The target is CB076 protein.

Target sequence: MASKEVTITVRLIRSFEHRNFKPVVYHGVNFDQTVKEFIVFLKQDIPLRISLPPPFRNYKYDKLKIIHQAHKSKTNELVLSLEDDDTLMLKEDHTLKAAGIANETEIAFFCEEDYKNYKANPISSW

Starting minibinder sequence: MSRIERFAYRHFREHARDLRRRGLPAKLVDAEQDGDEAYLTVLYRKRDGELLHIYVAFDGRRGTMKLYPDGDDEDAREVVDEAWRVFDRLLRRQ

Computed backbone of the complex, before any changes:
Amino acid sequence: MASKEVTITVRLIRSFEHRNFKPVVYHGVNFDQTVKEFIVFLKQDIPLRISLPPPFRNYKYDKLKIIHQAHKSKTNELVLSLEDDDTLMLKEDHTLKAAGIANETEIAFFCEEDYKNYKANPISSW
Amino acid sequence: MSRIERFAYRHFREHARDLRRRGLPAKLVDAEQDGDEAYLTVLYRKRDGELLHIYVAFDGRRGTMKLYPDGDDEDAREVVDEAWRVFDRLLRRQ
């Protein structure tokens, strides 16, 4: 019987410009749930993680995007690819499975407004 | 730029120049305030070129500060010590 549960890594992106992010690993994620349901869960769970620095706990994360080539990134590349939004951005009414989530998938959780602002002017301040 | 950010940046600048001379350039990149709590983010470059962060959390009711560094090596500890010295001033000023 194929498992309906997967292990995924959620990369919390606090800032694209300053490259500050923290990974959180989730085991036993039911990938038949919708993206919307998973976002609600993340927003409820993340504030409870006392090991995270406070700026990561209560930020306005609202979008998920699959991280396809993190280990292929060059040293000076962004924390999240700015390409392929049409295919890699998760749509809230899809299940995680339909959105392409599988075991060991890494996804970014971030503020869409921050992403759009950075994408329009992707200047690193360092 | 918030009032806490301007104040923190002003006080951090002197210590940042010292860190730069020691090969550990650092800067304050974010400052937030939520009531009696405040959160600062310091970005620094290790001597090997890696960029890392130190997160600083203030609890104004208790008068306490906690630092969350990304690194735990000698470079990180050196920057953390400078950050502590700088931001302890913010606790004493409230």

All structures and binding outcomes here are computed predictions, and none has been measured in an experiment.

## Mutant 1

Claim: with leucine in place of both Thr41 and His53, the binder is predicted to bind about as well as the starting design, which is the incumbent (the best so far). True or false?

Result: False; predicted binding is far worse. In the incumbent, His53 on strand 3 hydrogen-bonds to the backbone of target His18 and rests against target Asn20, which Thr41 on strand 2 only grazes. The mutant cannot be placed reliably on the target, and the effects of its two changes cannot be separated.

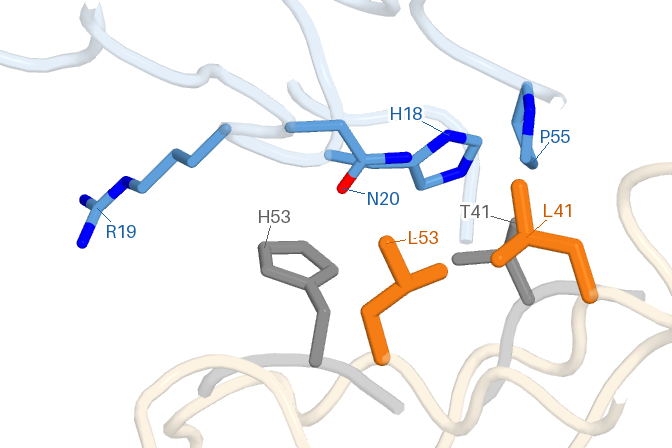
Leucine in place of binder Thr41 and His53, with old side chains in gray, new ones in orange, and target His18, Arg19, Asn20 and Pro55 in blue. Each close-up shows one of several predicted models, with close polar atoms joined by dashes; only those that persist from model to model count as bonds in the text.

## Mutant 2

Does serine in place of binder Lys27 strengthen or weaken the modelled complex?

Result: It weakens the modelled complex. Lys27 reaches from strand 1 to lie against target Trp126 and hydrogen-bond to the backbone of target Ser125. Serine is probably too short to do both, though the mutant's placement is too uncertain to confirm this.

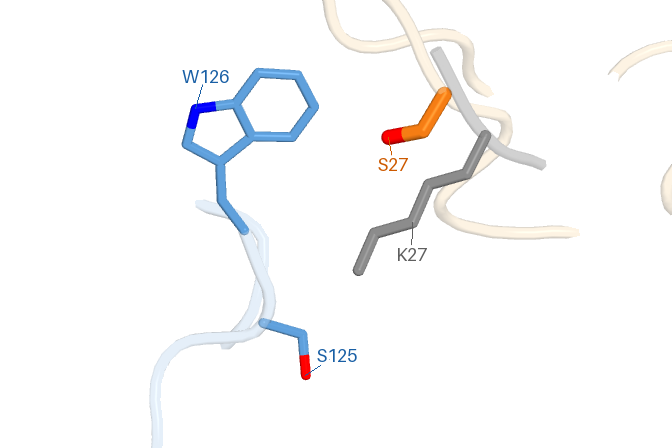
Serine in place of binder Lys27, with target Ser125 and Trp126.

## Mutant 3

Does aspartate in place of Arg77 give the binder better predicted affinity than the incumbent has?

Result: No, predicted affinity is poorer. Arg77 sits on helix 2 and has no lasting contact with the target, yet the mutant lacks a dependable bound arrangement. The change reverses a charge, but the contacts do not explain the loss.

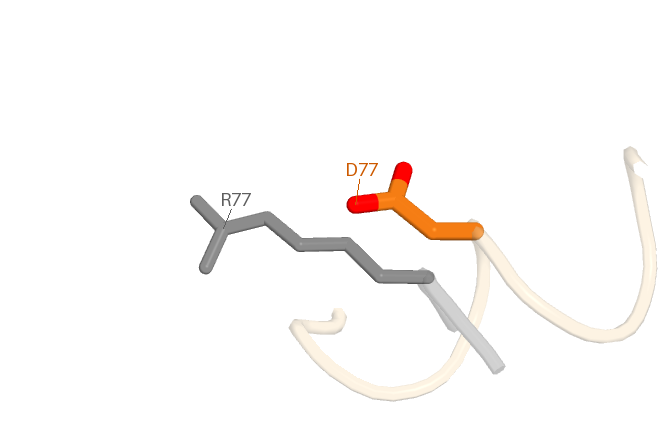
Aspartate in place of binder Arg77, overlaid on the earlier design's pose, with no target residue near enough to draw.

## Mutant 4

How would you describe the predicted impact of valine in place of binder Arg45, together with phenylalanine in place of Tyr55?

Result: Negative, most likely. Arg45 on strand 2 leans on target Trp126, while Tyr55 on strand 3 meets target Pro53 and Phe56. The changes remove a long, charged side chain and a hydroxyl group. Either could matter, and where the mutant sits is unclear.

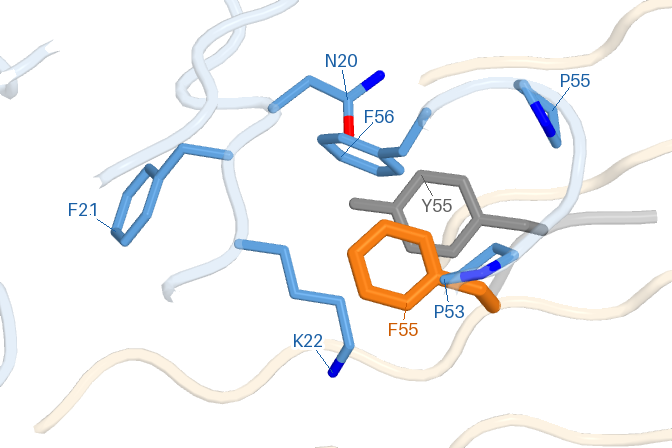
Phenylalanine in place of binder Tyr55, with target residues including Asn20, Lys22, Pro53 and Phe56.

## Mutant 5

With leucine in place of Val29, does the binder lose or gain predicted affinity relative to the incumbent?

Result: It loses predicted affinity. Val29 on strand 1 touches target His18, and the mutant's contacts cannot be assigned. Leucine is also hydrophobic, so the loss suggests a preference for valine's compact, beta-branched shape, which also suits a strand.

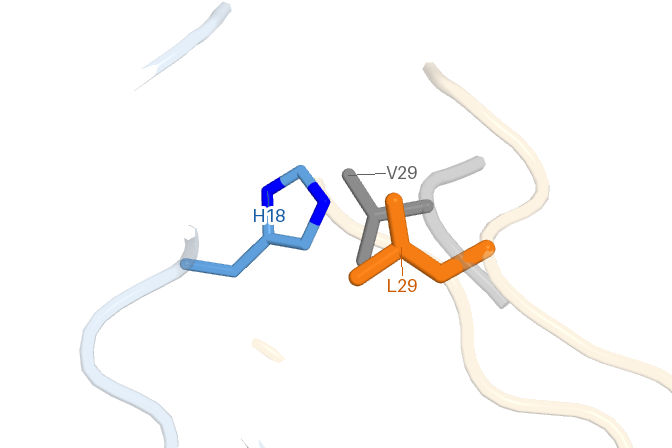
Leucine in place of binder Val29, with target His18.

## Mutant 6

Claim: the mutant with threonine in place of binder His53 and the incumbent are predicted to bind about equally. True or false?

Result: False; the mutant is predicted to bind far worse, and it finds no convincing position on the target. Changing position 53 alone is thus enough for a large loss. Threonine probably cannot fill the space that the histidine ring occupies beside target His18 and Asn20.

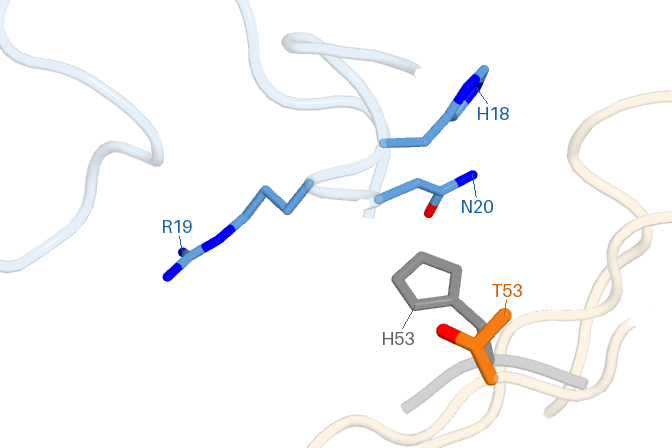
Threonine in place of binder His53, with target His18, Arg19 and Asn20.

## Mutant 7

Does leucine in place of binder Glu32 strengthen or weaken the predicted complex?

Result: It weakens the predicted complex. Glu32 and its strand 1 neighbour Asp30 both form salt bridges with target Arg14. The mutant's placement is unresolved, but leucine has no charge to pair with arginine, a plausible reason for the loss.

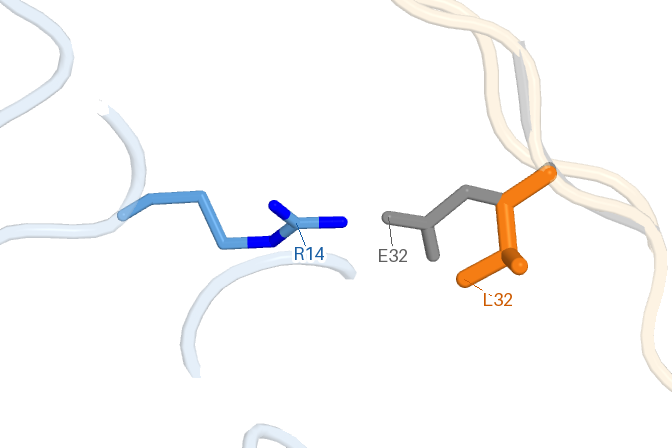
Leucine in place of binder Glu32, with target Arg14.

## Mutant 8

Does asparagine in place of Val29 give the binder better computed affinity than the incumbent has?

Result: No, computed affinity is poorer. No trustworthy arrangement shows what replaces valine's contact with target His18. Polar asparagine and nonpolar leucine both fall short here and neither is beta-branched, which again suggests that shape matters.

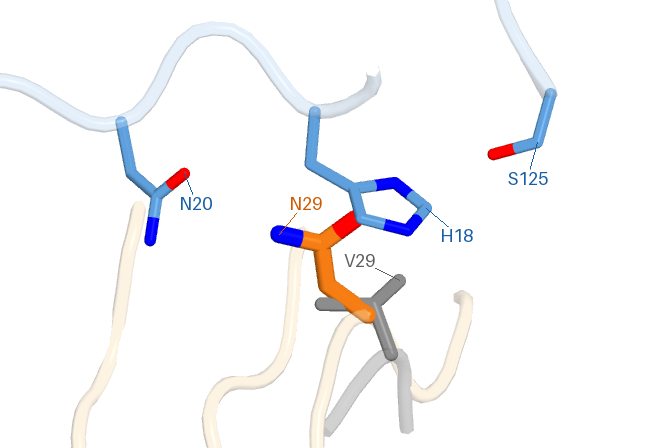
Asparagine in place of binder Val29, overlaid on the earlier design's pose, with target His18, Asn20 and Ser125.

## Mutant 9

How would you describe the predicted impact of phenylalanine in place of binder His53?

Result: Positive, most likely, and this mutant becomes the incumbent. Phe53 gives up the hydrogen bond to the backbone of target His18 but lies across target His18, Arg19 and Asn20. Binder Tyr55 gains a hydrogen bond to target Asn20 and contacts with target Lys22 and Pro55, while binder Ala57 eases away from target Pro54. Histidine and phenylalanine share a flat aromatic ring that leucine and threonine lack, so the ring appears to matter more than the hydrogen bond.

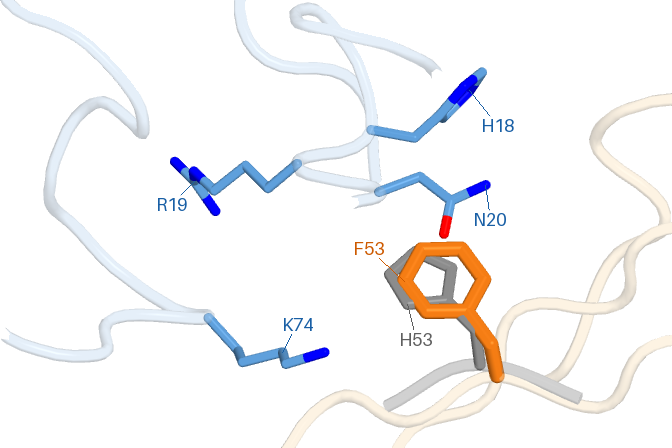
Phenylalanine in place of binder His53, with target His18, Arg19, Asn20 and Lys74.

## Mutant 10

Claim: proline in place of binder Phe53 leaves predicted binding about equal to the incumbent's. True or false?

Result: False; predicted binding is far worse, with no reliable bound structure. The ring that covers target His18, Arg19 and Asn20 is gone. Proline also lacks a backbone amide hydrogen and may distort strand 3.

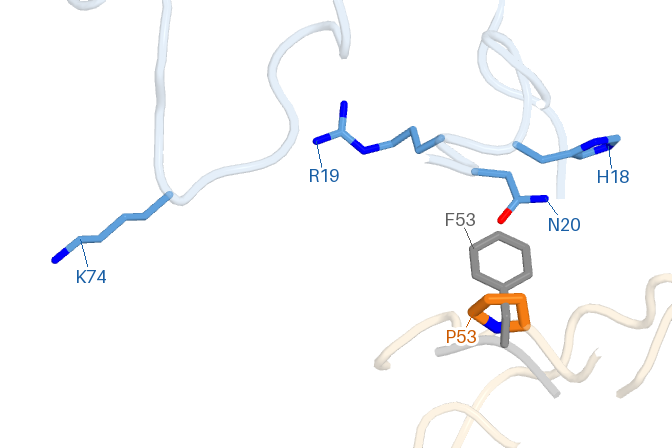
Proline in place of binder Phe53, with target His18, Arg19, Asn20 and Lys74.

## Mutant 11

Do glutamate in place of binder Asp30 and tryptophan in place of Leu43 strengthen or weaken the modelled complex?

Result: They weaken the modelled complex greatly. In the incumbent, Asp30 pairs with target Arg14, and Leu43 on strand 2 touches target His18 and Trp126. Glutamate keeps the charge but carries it farther out, and tryptophan may crowd its neighbours. With the changes combined and the mutant's position uncertain, neither can be singled out.

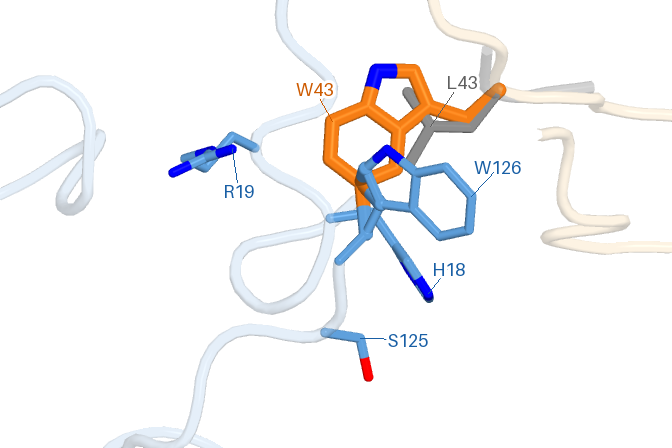
Tryptophan in place of binder Leu43, with target His18, Arg19, Ser125 and Trp126.

## Mutant 12

With valine in place of both Tyr39 and Phe53, does the binder lose or gain predicted affinity?

Result: It loses a great deal of predicted affinity and has no well-defined place on the target. Two rings disappear: Tyr39 on strand 2, which rests on target Pro54, and Phe53, which spans target His18 to Asn20. The loss fits a need for a ring at position 53, but the share due to Tyr39 is unknown.

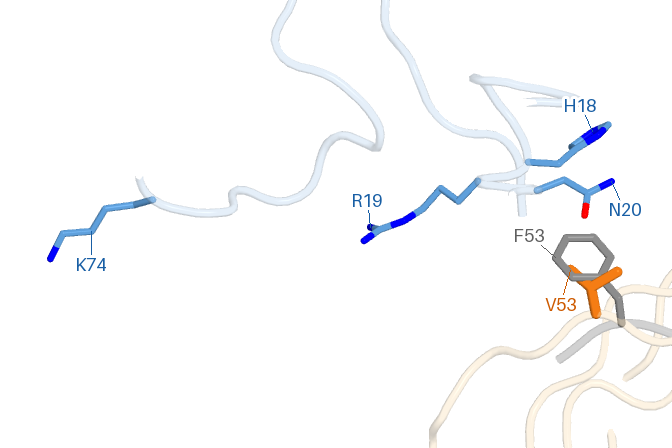
Valine in place of binder Phe53, with target His18, Arg19, Asn20 and Lys74.

## Mutant 13

Does phenylalanine in place of His11 give the binder better predicted affinity than the incumbent has?

Result: Yes, predicted affinity is better, and Phe11 joins Phe53 in the incumbent. Neither residue at this helix 1 position touches the target consistently. Elsewhere, binder Lys27 gains a hydrogen bond to the backbone of target Trp126, binder Tyr68 meets target Leu52, and binder Tyr55 loses touch with target Pro55. The effect may be indirect, perhaps through the binder's own packing, but the contacts do not establish a cause.

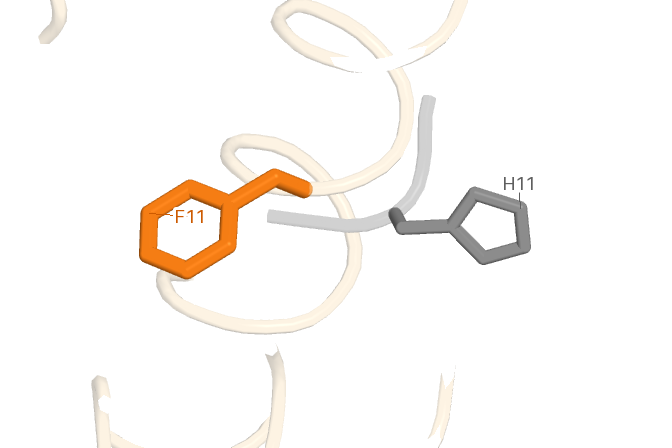
Phenylalanine in place of binder His11, with the old binder overlaid on the new pose and no target residue near enough to draw.

## Mutant 14

How would you describe the predicted impact of phenylalanine in place of binder Arg45?

Result: Strongly negative, most likely. Arg45 lies against target Trp126, whereas Phe45 makes no persistent target contact. Binder Pro25 also loses target Trp126, and binder Phe53 loses target Arg19. A long, flexible, positive side chain can lie favorably along a tryptophan ring, and a rigid aromatic apparently cannot substitute here.

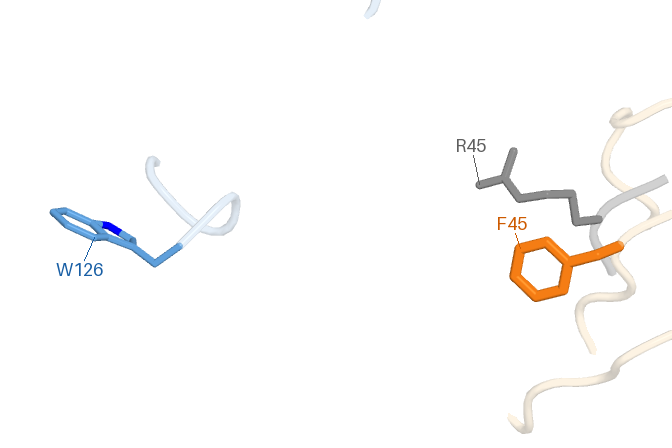
Phenylalanine in place of binder Arg45, with target Trp126.

## Mutant 15

With leucine in place of Tyr39 and glutamate in place of Arg45, does the binder lose or gain computed affinity?

Result: Computed affinity falls sharply, and the mutant's contacts cannot be trusted. Leucine removes the ring that meets target Pro54, and glutamate reverses the charge beside target Trp126. This fits a preference for positive charge at position 45, although either change could be responsible.

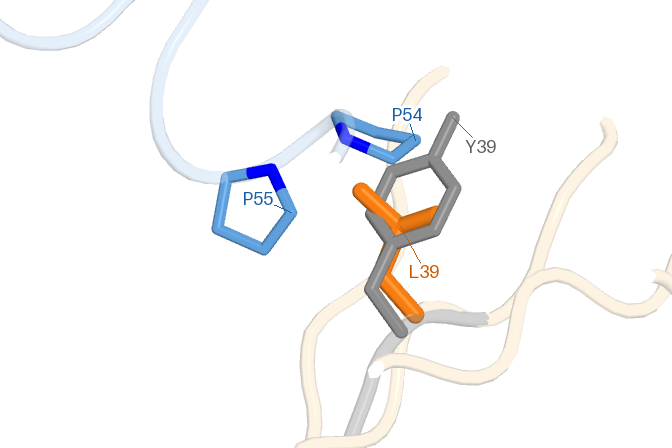
Leucine in place of binder Tyr39, overlaid on the earlier design's pose, with target Pro54 and Pro55.

## Mutant 16

Claim: with lysine in place of Arg45 and glutamine in place of Leu52, the binder is predicted to bind about as well as the incumbent. True or false?

Result: False; it is predicted to bind better, and both changes are carried forward. Lys45, long and positive like arginine, keeps the contact with target Trp126. Binder position 52 on strand 3 has no regular target contact before or after. The contacts do not explain the gain, and neither change can take the credit alone.

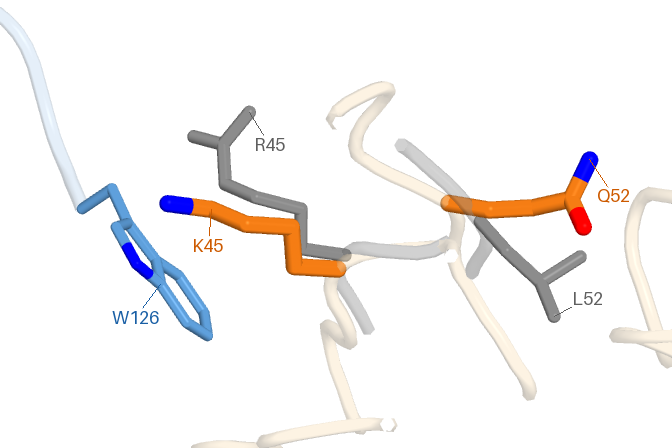
Lysine in place of binder Arg45 and glutamine in place of binder Leu52, with target Trp126.

## Mutant 17

Do phenylalanine in place of binder Ala57 and histidine in place of Tyr68 strengthen or weaken the predicted complex?

Result: They weaken the predicted complex greatly. Tyr68 on strand 4 covers target Leu52, Pro53 and Pro54 and hydrogen-bonds to target Arg57, whereas His68 keeps only target Pro53. Ala57 on strand 3 just brushes target Pro54, and the larger Phe57 finds no stable contact. The reduced coverage at position 68 is a plausible cause, though that change is not tested alone.

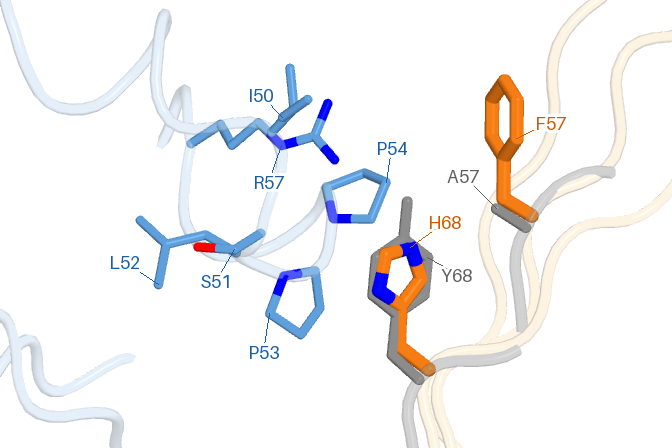
Histidine in place of binder Tyr68 and phenylalanine in place of Ala57, with target Ile50 to Pro54 and Arg57.

## What the predictions favor

The best design overall is mutant 16, which carries Phe11, Lys45, Gln52 and Phe53. It is predicted to bind far better than the starting design, and its interface is modelled with confidence.

Final sequence: MSRIERFAYRFFREHARDLRRRGLPAKLVDAEQDGDEAYLTVLYKKRDGELQFIYVAFDGRRGTMKLYPDGDDEDAREVVDEAWRVFDRLLRRQ

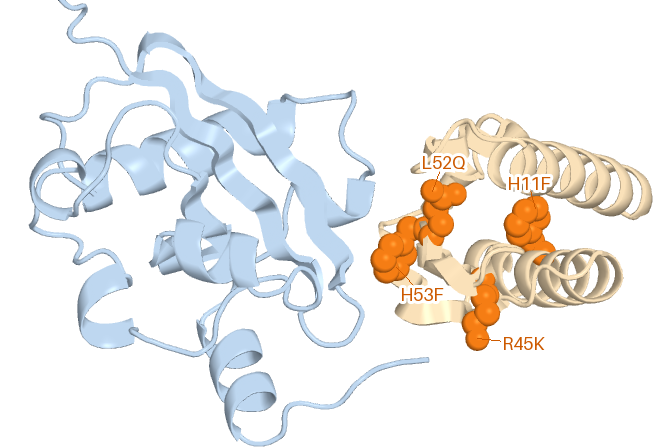
The whole final complex, with the target in pale blue, the binder in pale orange and side chains that differ from the start as orange spheres.

The predictions favor a binder whose strands present aromatic rings to the target. Position 53 does best with phenylalanine, spread over target His18 to Asn20. Binder Tyr55 hydrogen-bonds to target Asn20 and also meets target Lys22, Pro53 and Phe56, while binder Tyr39 and Tyr68 cover the target's proline-rich stretch from Leu52 to Pro55.

Around target Trp126, the favored binder combines nonpolar Pro25, Leu43 and Leu51 with long, positive side chains at 27 and 45. Its compact Val29 suits target His18. Its acidic Asp30 and Glu32 pair with target Arg14, and its Asp70 with target Lys22. Away from the interface, phenylalanine is favored over histidine at 11, and arginine over aspartate at 77.

Single changes to the binder argue against losing the ring at 53, putting phenylalanine at 45, shortening Lys27, removing the charge at 32, or exchanging Val29 for leucine or asparagine. Extra bulk at 30, 43 or 57 and smaller side chains at 39, 55 or 68 also look unfavorable in the predictions, though that evidence comes only from paired changes.